# Nanobody substitutions against a Chloroflexota peptidase A2 domain-containing protein

Target, from a Chloroflexota bacterium: MSSVEFGNGNRHELARLGPTIDAVVTPHHGNQTALRRFPALIDTGASETCIDAELAISLDLPAVDRQLISTPLGQDYILRYLARIELPDLNVGKVGSVPGVHLSEGGQYHRLLIGRDLLQDMVLAYDGPVGIGSLTIRL

Starting nanobody (VHH): QVQLQESGGGLVQAGGSLRLSCAASGSLGDDTVLGWYRQAPGKQRELVAVIVEEYIIYADSVKGRFTISRDNAKNTVYLQMDSLRPEDTAVYYCNAITSNGFIQDYWGQGTQVTVSS

This is the structural model for those sequences.
């Protein structure tokens, strides 16, 4: 059973930063060597895994759809990108269309949100008093 | 485990057409990333077309001439190649990528397409 721990025993930092694991993002065809790990937030509130739009652009990922969204601050366009997203410490991932969201533009540390599309095969443990947690694959 | 088998390659005159087929040995979900790639001698393998769900991507060099499609009932993906040019000469490979927790890449053996002037 594959598992990864997050947090470092600092409850204040875990509460501030959130449950964070490494992710690798590459073009969908998977012929490239994984080069860089990015911080990914485990986000039970997200129905699908999302990528930072600026990261997607910097990696030259193909845009496959355009969507207009309404927010409390007005209208904006998001794109969907074709990406290969892997969680190397768990040896799982997805390839497909993912929404590009404005994470870095909004000042966020994370470059991905790991949504319920990936979490549905996992057990999430979050020990807030201790400041640690884990994701465990349950296929 | 998925096995992919291409067919439909051959020799054709410039301006002609060919239809490539790729039959899968098992059922493929709509979220499977299906594609055609090609490799000419001395060149790197390059993307030709990809289909996933309702989304389709073509390489610029084939837009307007090639059409990718799938038939879920037959577990088959097609590449209709029209207005063929000598530079389309290559081995064409079918690719499927599945994501059932694990990402798994499947490739066919390839089918030769040769376009004579």
């Amino acid at each position: 059973m594959s598992s990864v721990e997050f947090g470092n025993g600092n409850r204040h930092e875990l509460a501030r930063l959130g449950p964070t694991i490494d992710a690798v993002v590459t073009p969908h065809h998977g012929n490239q060597t994984a080069l860089r790990r990015f911080p990914a937030l485990i986000d039970t509130g997200a129905s699908e895994t999302c990528i930072d739009a600026e990261l997607a652009i910097s990696l030259d990922l193909p845009a496959v759809d355009r969507q207009l969204i309404s927010t409390p601050l007005g209208q904006d366009y998001i794109l969907r990108y074709l990406a290969r997203i892997e969680l190397p410490d768990l040896n799982v991932g997805k390839v497909g269309s993912v929404p590009g969201v404005h994470l870095s533009e909004g000042g966020q540390y994370h470059r991905l949100l790991i949504g319920r599309d990936l979490l549905q095969d996992m057990v999430l443990a979050y020990d807030g008093p201790v400041g640690i947690g884990s994701l465990t694959i349950r296929l | 485990q998925v096995q992919l088998q291409e067919s439909g390659g051959g020799l054709v005159q410039a301006g002609g057409s060919l239809r490539l087929s790729c039959a899968a040995s098992g059922s493929l979900g709509d979220d499977t990333v299906l594609g055609w790639y090609r490799q000419a001698p001395g060149k790197q393998r390059e993307l030709v077309a990809v289909i996933v769900e309702e989304y389709i991507i073509y390489a610029d060099s084939v837009k307007g001439r090639f059409t990718i499609s799938r038939d879920n009932a037959k577990n088959t993906v097609y590449l209709q190649m029209d207005s063929l040019r000598p530079e389309d000469t290559a081995v064409y490979y079918c690719n499927a990528i599945t994501s059932n927790g694990f990402i798994q890449d499947y490739w066919g053996q390839g089918t030769q397409v040769t376009v004579s002037s």

The site centres on the target strand from Asn91 to Ser97, with Val64, Asp65, Leu82, Arg84 and Glu86 on other strands, Asp121 in a helix, and His28 and Leu139 in loops. Numbering is sequential along each chain, without an antibody scheme. All structures and effects come from computational predictions, and none is measured.

Each variant alters the nanobody and is compared with the working design, the best so far, which stays in place unless a substitution is said to be kept.

## Around target Val95

In p.Asp31Leu/p.Val33Tyr/p.Tyr55Asp, the outgoing Asp31 grazes target Val95, Val33 rests on it, and Tyr55 covers target Val64, Asp65 and Ser97. Predicted affinity falls. The pose shifts, with Tyr33 reaching target His28 and Leu82, Asp55 hydrogen-bonding to target Ser97, and Leu31 making no lasting contact. Bulk at 33 or an acid near target Asp65 could be responsible.

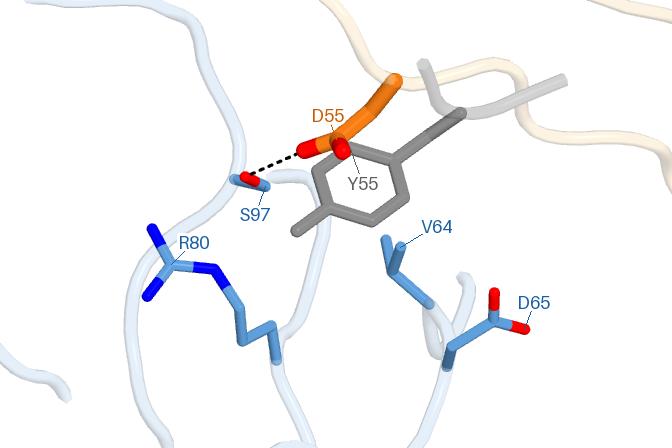
Binder p.Tyr55Asp near target Val64, Asp65 and Ser97, with the old side chain gray, the new one orange and target residues blue. Here and below, any dashes link polar atoms that lie close in one sampled model; some don't hold up in repeat predictions, and the text doesn't count them.

Next, p.Ile103Gln replaces a CDR3 residue lying across target Arg84, Glu86, Gly93, Lys94 and Val95. Predicted affinity is far lower. No reliable pose emerges, but a polar amide plausibly suits this largely aliphatic contact poorly.

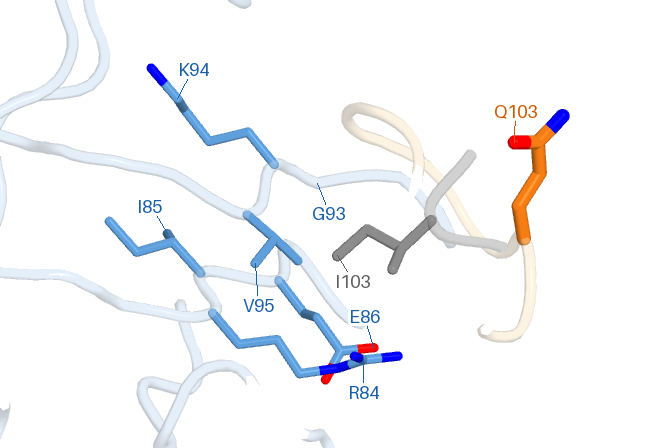
Binder p.Ile103Gln, overlaid on the earlier pose, by target Arg84, Glu86 and Val95.

Before p.Ser99Arg/p.Gly101Asn/p.Phe102Trp, Ser99 touches target Lys94 and hydrogen-bonds to the Val95 backbone, Gly101 pairs backbones with target Gly93, and Phe102 meets target Leu139. The combination is expected to hurt. Arg99 forms a salt bridge with target Asp121, while Asn101 and Trp102 touch target Leu139 and Asn91 respectively. Both hydrogen bonds to the strand disappear, probably outweighing the gains.

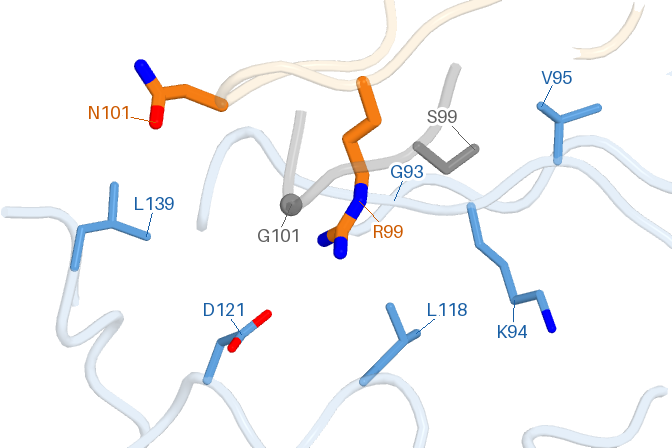
Binder p.Ser99Arg/p.Gly101Asn beside target Gly93, Val95 and Asp121.

With p.Val33Met, the CDR1 side chain on target Val95 grows longer. Predicted affinity drops sharply. Met33 also reaches target His28, but binder Tyr37 and Ile97 lose their contacts with that histidine, and binder Ser99 loses its hydrogen bond. The extra length seems to displace its neighbours.

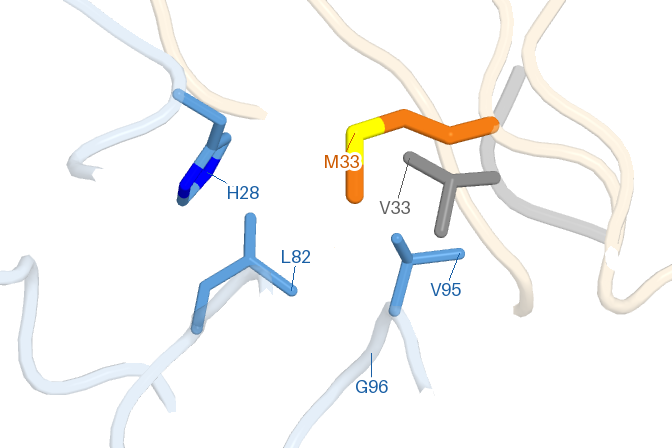
Binder p.Val33Met near target His28 and Val95.

## CDR3 and the flanks of the site

The substitution p.Asp105Glu extends the acid that forms a salt bridge with target Arg84. Predicted affinity is essentially unchanged. Glu105 has no consistent partner here, suggesting that the bridge contributes little.

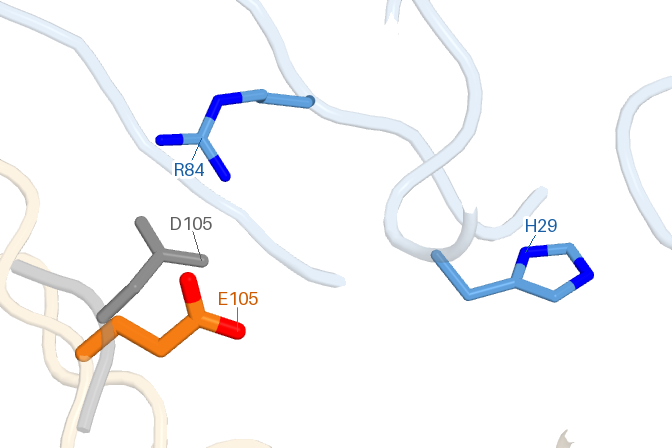
Binder p.Asp105Glu with target His29 and Arg84.

In p.Asn100Gly, the side chain removed has no stable target contact. Predicted affinity holds level. Gly100 only brushes target Gly93 and Leu139, so apparently little is lost or gained.

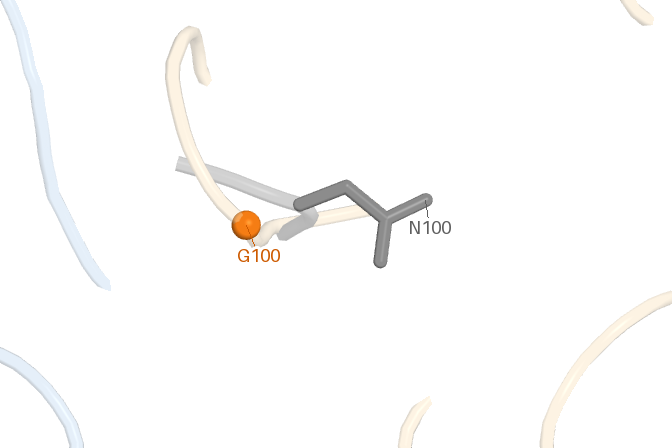
Binder p.Asn100Gly, with no target residue close enough to draw.

On its own, p.Phe102Trp enlarges the ring against target Leu139. It is expected to make little difference. Trp102 retains that contact and adds target Asn91, so either aromatic seems to fit.

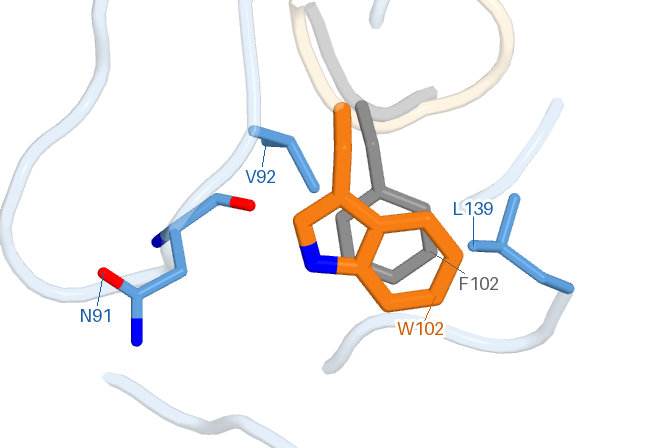
Binder p.Phe102Trp near target Asn91, Val92 and Leu139.

The pair p.Tyr55Gln/p.Ser99Val removes the ring over target Val64, Asp65 and Ser97, along with the serine that hydrogen-bonds to target Val95. Predicted affinity is lower. Gln55 only skims the same partners, Val99 hardly reaches target Gly93, and binder Ile57 leaves target Pro62 and Leu82. The missing hydrogen bond is a plausible cause, though neither substitution is isolated.

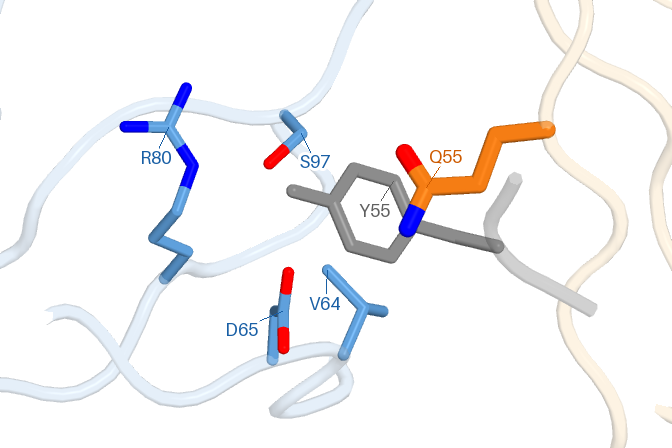
Binder p.Tyr55Gln by target Val64, Asp65 and Ser97.

## Along the strand from target Val92 to Ser97

For p.Asp31Thr/p.Gly101Leu, the original residues offer a faint contact with target Val95 and a backbone hydrogen bond to target Gly93. Predicted affinity rises, and both substitutions are kept. Leu101 preserves that bond while settling against target Val92, Asp121 and Ile137. Thr31 has no steady partner, but binder Thr32 now hydrogen-bonds to the target Val95 backbone. Covering a mostly hydrophobic patch likely helps, although position 31 may contribute indirectly.

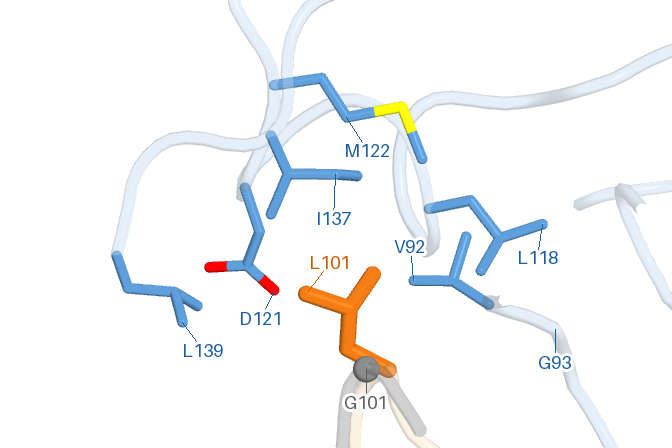
Binder p.Gly101Leu among target Val92, Gly93, Asp121 and Ile137.

In CDR2, p.Glu53Ser shortens a residue that hydrogen-bonds to target Ser97 in the new working design. Predicted affinity stays about the same. Ser53 makes no lasting contact, so the bond looks dispensable.

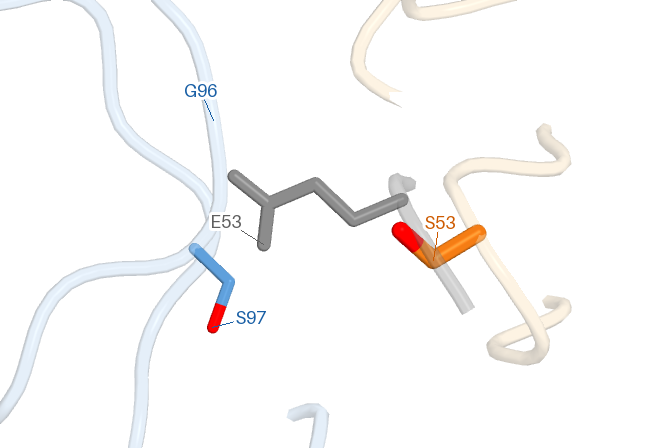
Binder p.Glu53Ser beside target Gly96 and Ser97.

Then p.Leu101Phe swaps an aromatic ring for the leucine on target Val92, Asp121 and Ile137. This is expected to hurt. Phe101 additionally reaches target Leu118, Met122 and Leu139, yet binder Thr32 loses its hydrogen bond to target Val95. The ring may be large enough to disturb the fit further along the strand.

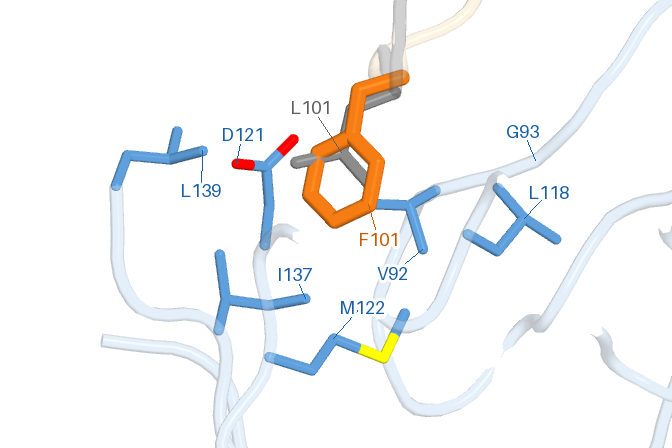
Binder p.Leu101Phe near target Val92, Leu118, Met122 and Ile137.

In p.Val50Ile/p.Ile103Phe/p.Asp105Tyr, Val50 starts in slight contact with target Leu82, Ile103 spans target Arg84, Glu86 and Gly93 to Val95, and Asp105 pairs with Arg84. Predicted affinity falls steeply. Ile50 meets target His28, Phe103 keeps the same partners, and Tyr105 trades the salt bridge for a hydrogen bond. Binder Thr32 again loses its bond. Added bulk may unseat the nanobody, but no single substitution can be blamed.

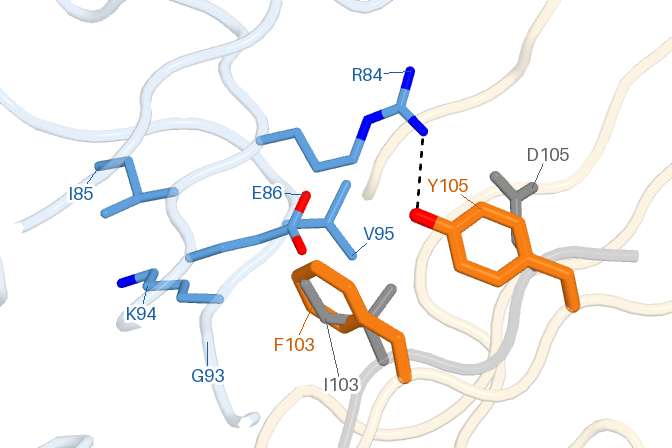
Binder p.Ile103Phe/p.Asp105Tyr by target Arg84, Glu86 and Val95.

With p.Leu101Gln, a polar side chain replaces the leucine against target Val92, Asp121 and Ile137. Predicted affinity is lower. Gln101 only grazes these residues and lacks the backbone bond to target Gly93, consistent with a patch that prefers hydrocarbon.

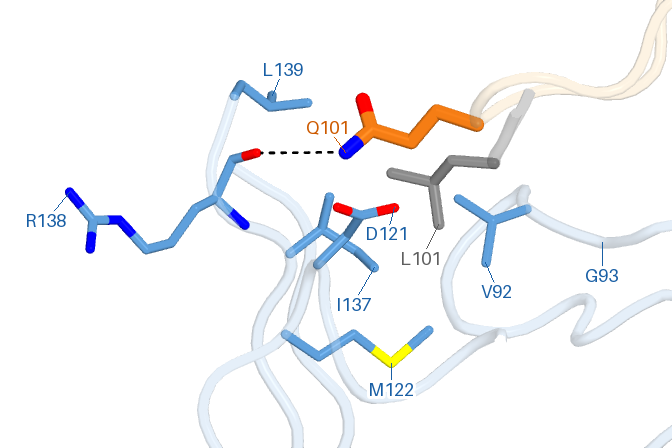
Binder p.Leu101Gln near target Val92, Gly93 and Ile137.

Next door, p.Phe102Ala removes a ring that now lies on target Val92 and Leu139. Predicted affinity falls. Ala102 scarcely reaches target Asn91 and Val92, and a methyl group is probably too small to replace the lost packing.

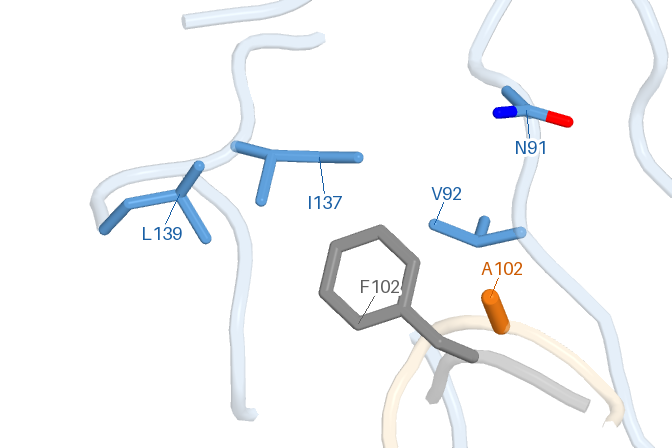
Binder p.Phe102Ala beside target Asn91, Val92 and Leu139.

## The target's Val64 and Arg84 sides

The substitution p.Tyr55Ser takes away the ring resting on target Val64 and Asp65. It is expected to help, and it is kept. Ser55 hardly touches either, while binder Tyr37 and Asn95 gain hydrogen bonds to target His28. A small, neutral residue may let the nanobody settle better, though the local contacts do not explain the gain.

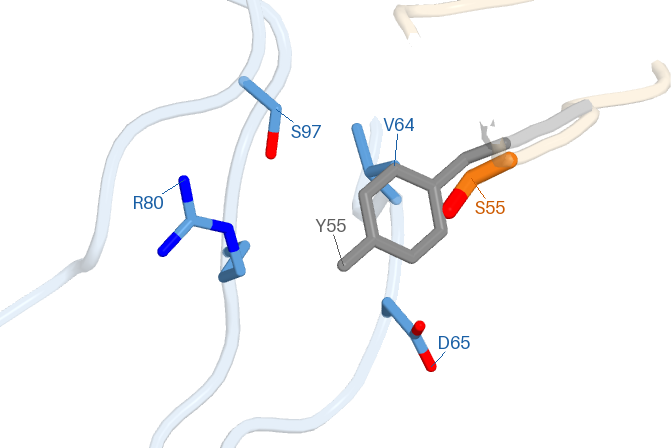
Binder p.Tyr55Ser near target Val64 and Asp65.

Of the residues replaced in p.Leu28Ile/p.Thr98Ile/p.Asp105Glu, only Asp105 has a steady partner, target Arg84. Predicted affinity is higher, and all three join the working design. Glu105 holds the salt bridge this time, and neither isoleucine has a lasting target contact. Binder Ser99 packs against and hydrogen-bonds to target Val95, while the newly gained bonds to target His28 drop away. Since p.Asp105Glu alone was neutral earlier, the isoleucines may help by shaping the loops.

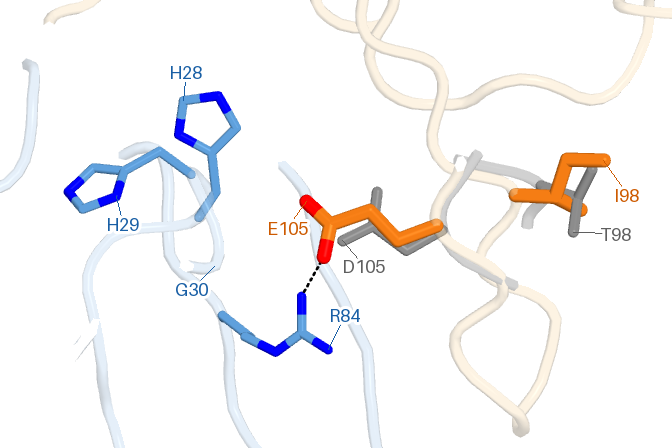
Binder p.Thr98Ile/p.Asp105Glu with target His28, His29 and Arg84.

In p.Thr32Gln/p.Val52Trp/p.Ile57Lys, Thr32 begins hydrogen-bonded to the target Val95 backbone, Val52 sits on target Leu82, Gly96 and Ser97, and Ile57 covers target Pro62, Val64 and Leu82. Predicted affinity is much lower. Gln32 loses the bond, Trp52 leaves the strand and lies on target Val64 and Leu82, and Lys57 retains only target Pro62. Lost strand contacts and a charge beside a hydrophobic surface could both contribute.

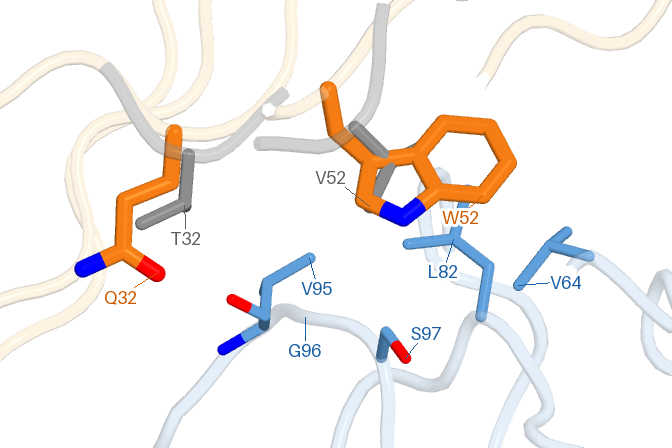
Binder p.Thr32Gln/p.Val52Trp near target Val64, Leu82, Val95 and Ser97.

## The whole interface

The best design carries p.Leu28Ile/p.Asp31Thr/p.Tyr55Ser/p.Thr98Ile/p.Gly101Leu/p.Asp105Glu. Its interface is modelled with confidence, and its predicted affinity is far higher than that of the starting nanobody.

Final sequence: QVQLQESGGGLVQAGGSLRLSCAASGSIGDTTVLGWYRQAPGKQRELVAVIVEESIIYADSVKGRFTISRDNAKNTVYLQMDSLRPEDTAVYYCNAIISNLFIQEYWGQGTQVTVSS

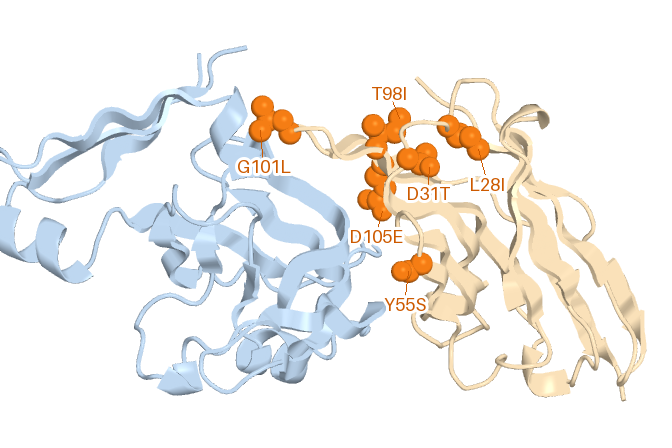
The final complex, with the target pale blue, the binder pale orange and side chains that differ from the start as orange spheres.

The predictions favor a binder that hydrogen-bonds to the target strand's backbone, with Thr32 and Ser99 reaching Val95 and the main chain of binder position 101 pairing with Gly93. Around those bonds they favor fitted hydrophobic side chains: leucine at 101 against target Val92, an aromatic at 102 against target Leu139, and isoleucine at 103 across target Arg84 and the strand. Binder Val52 and Ile57 cover the target's Leu82 surface and Tyr37 meets target His28, though none of these is tested alone.

Serine is favored at binder position 55, either acid is tolerated at 105, and 53 and 100 accept smaller residues. The predictions argue against longer side chains at 33, glutamine at 101 or 103, phenylalanine at 101 and alanine at 102. Extra contacts tend not to pay when they cost a hydrogen bond to the strand.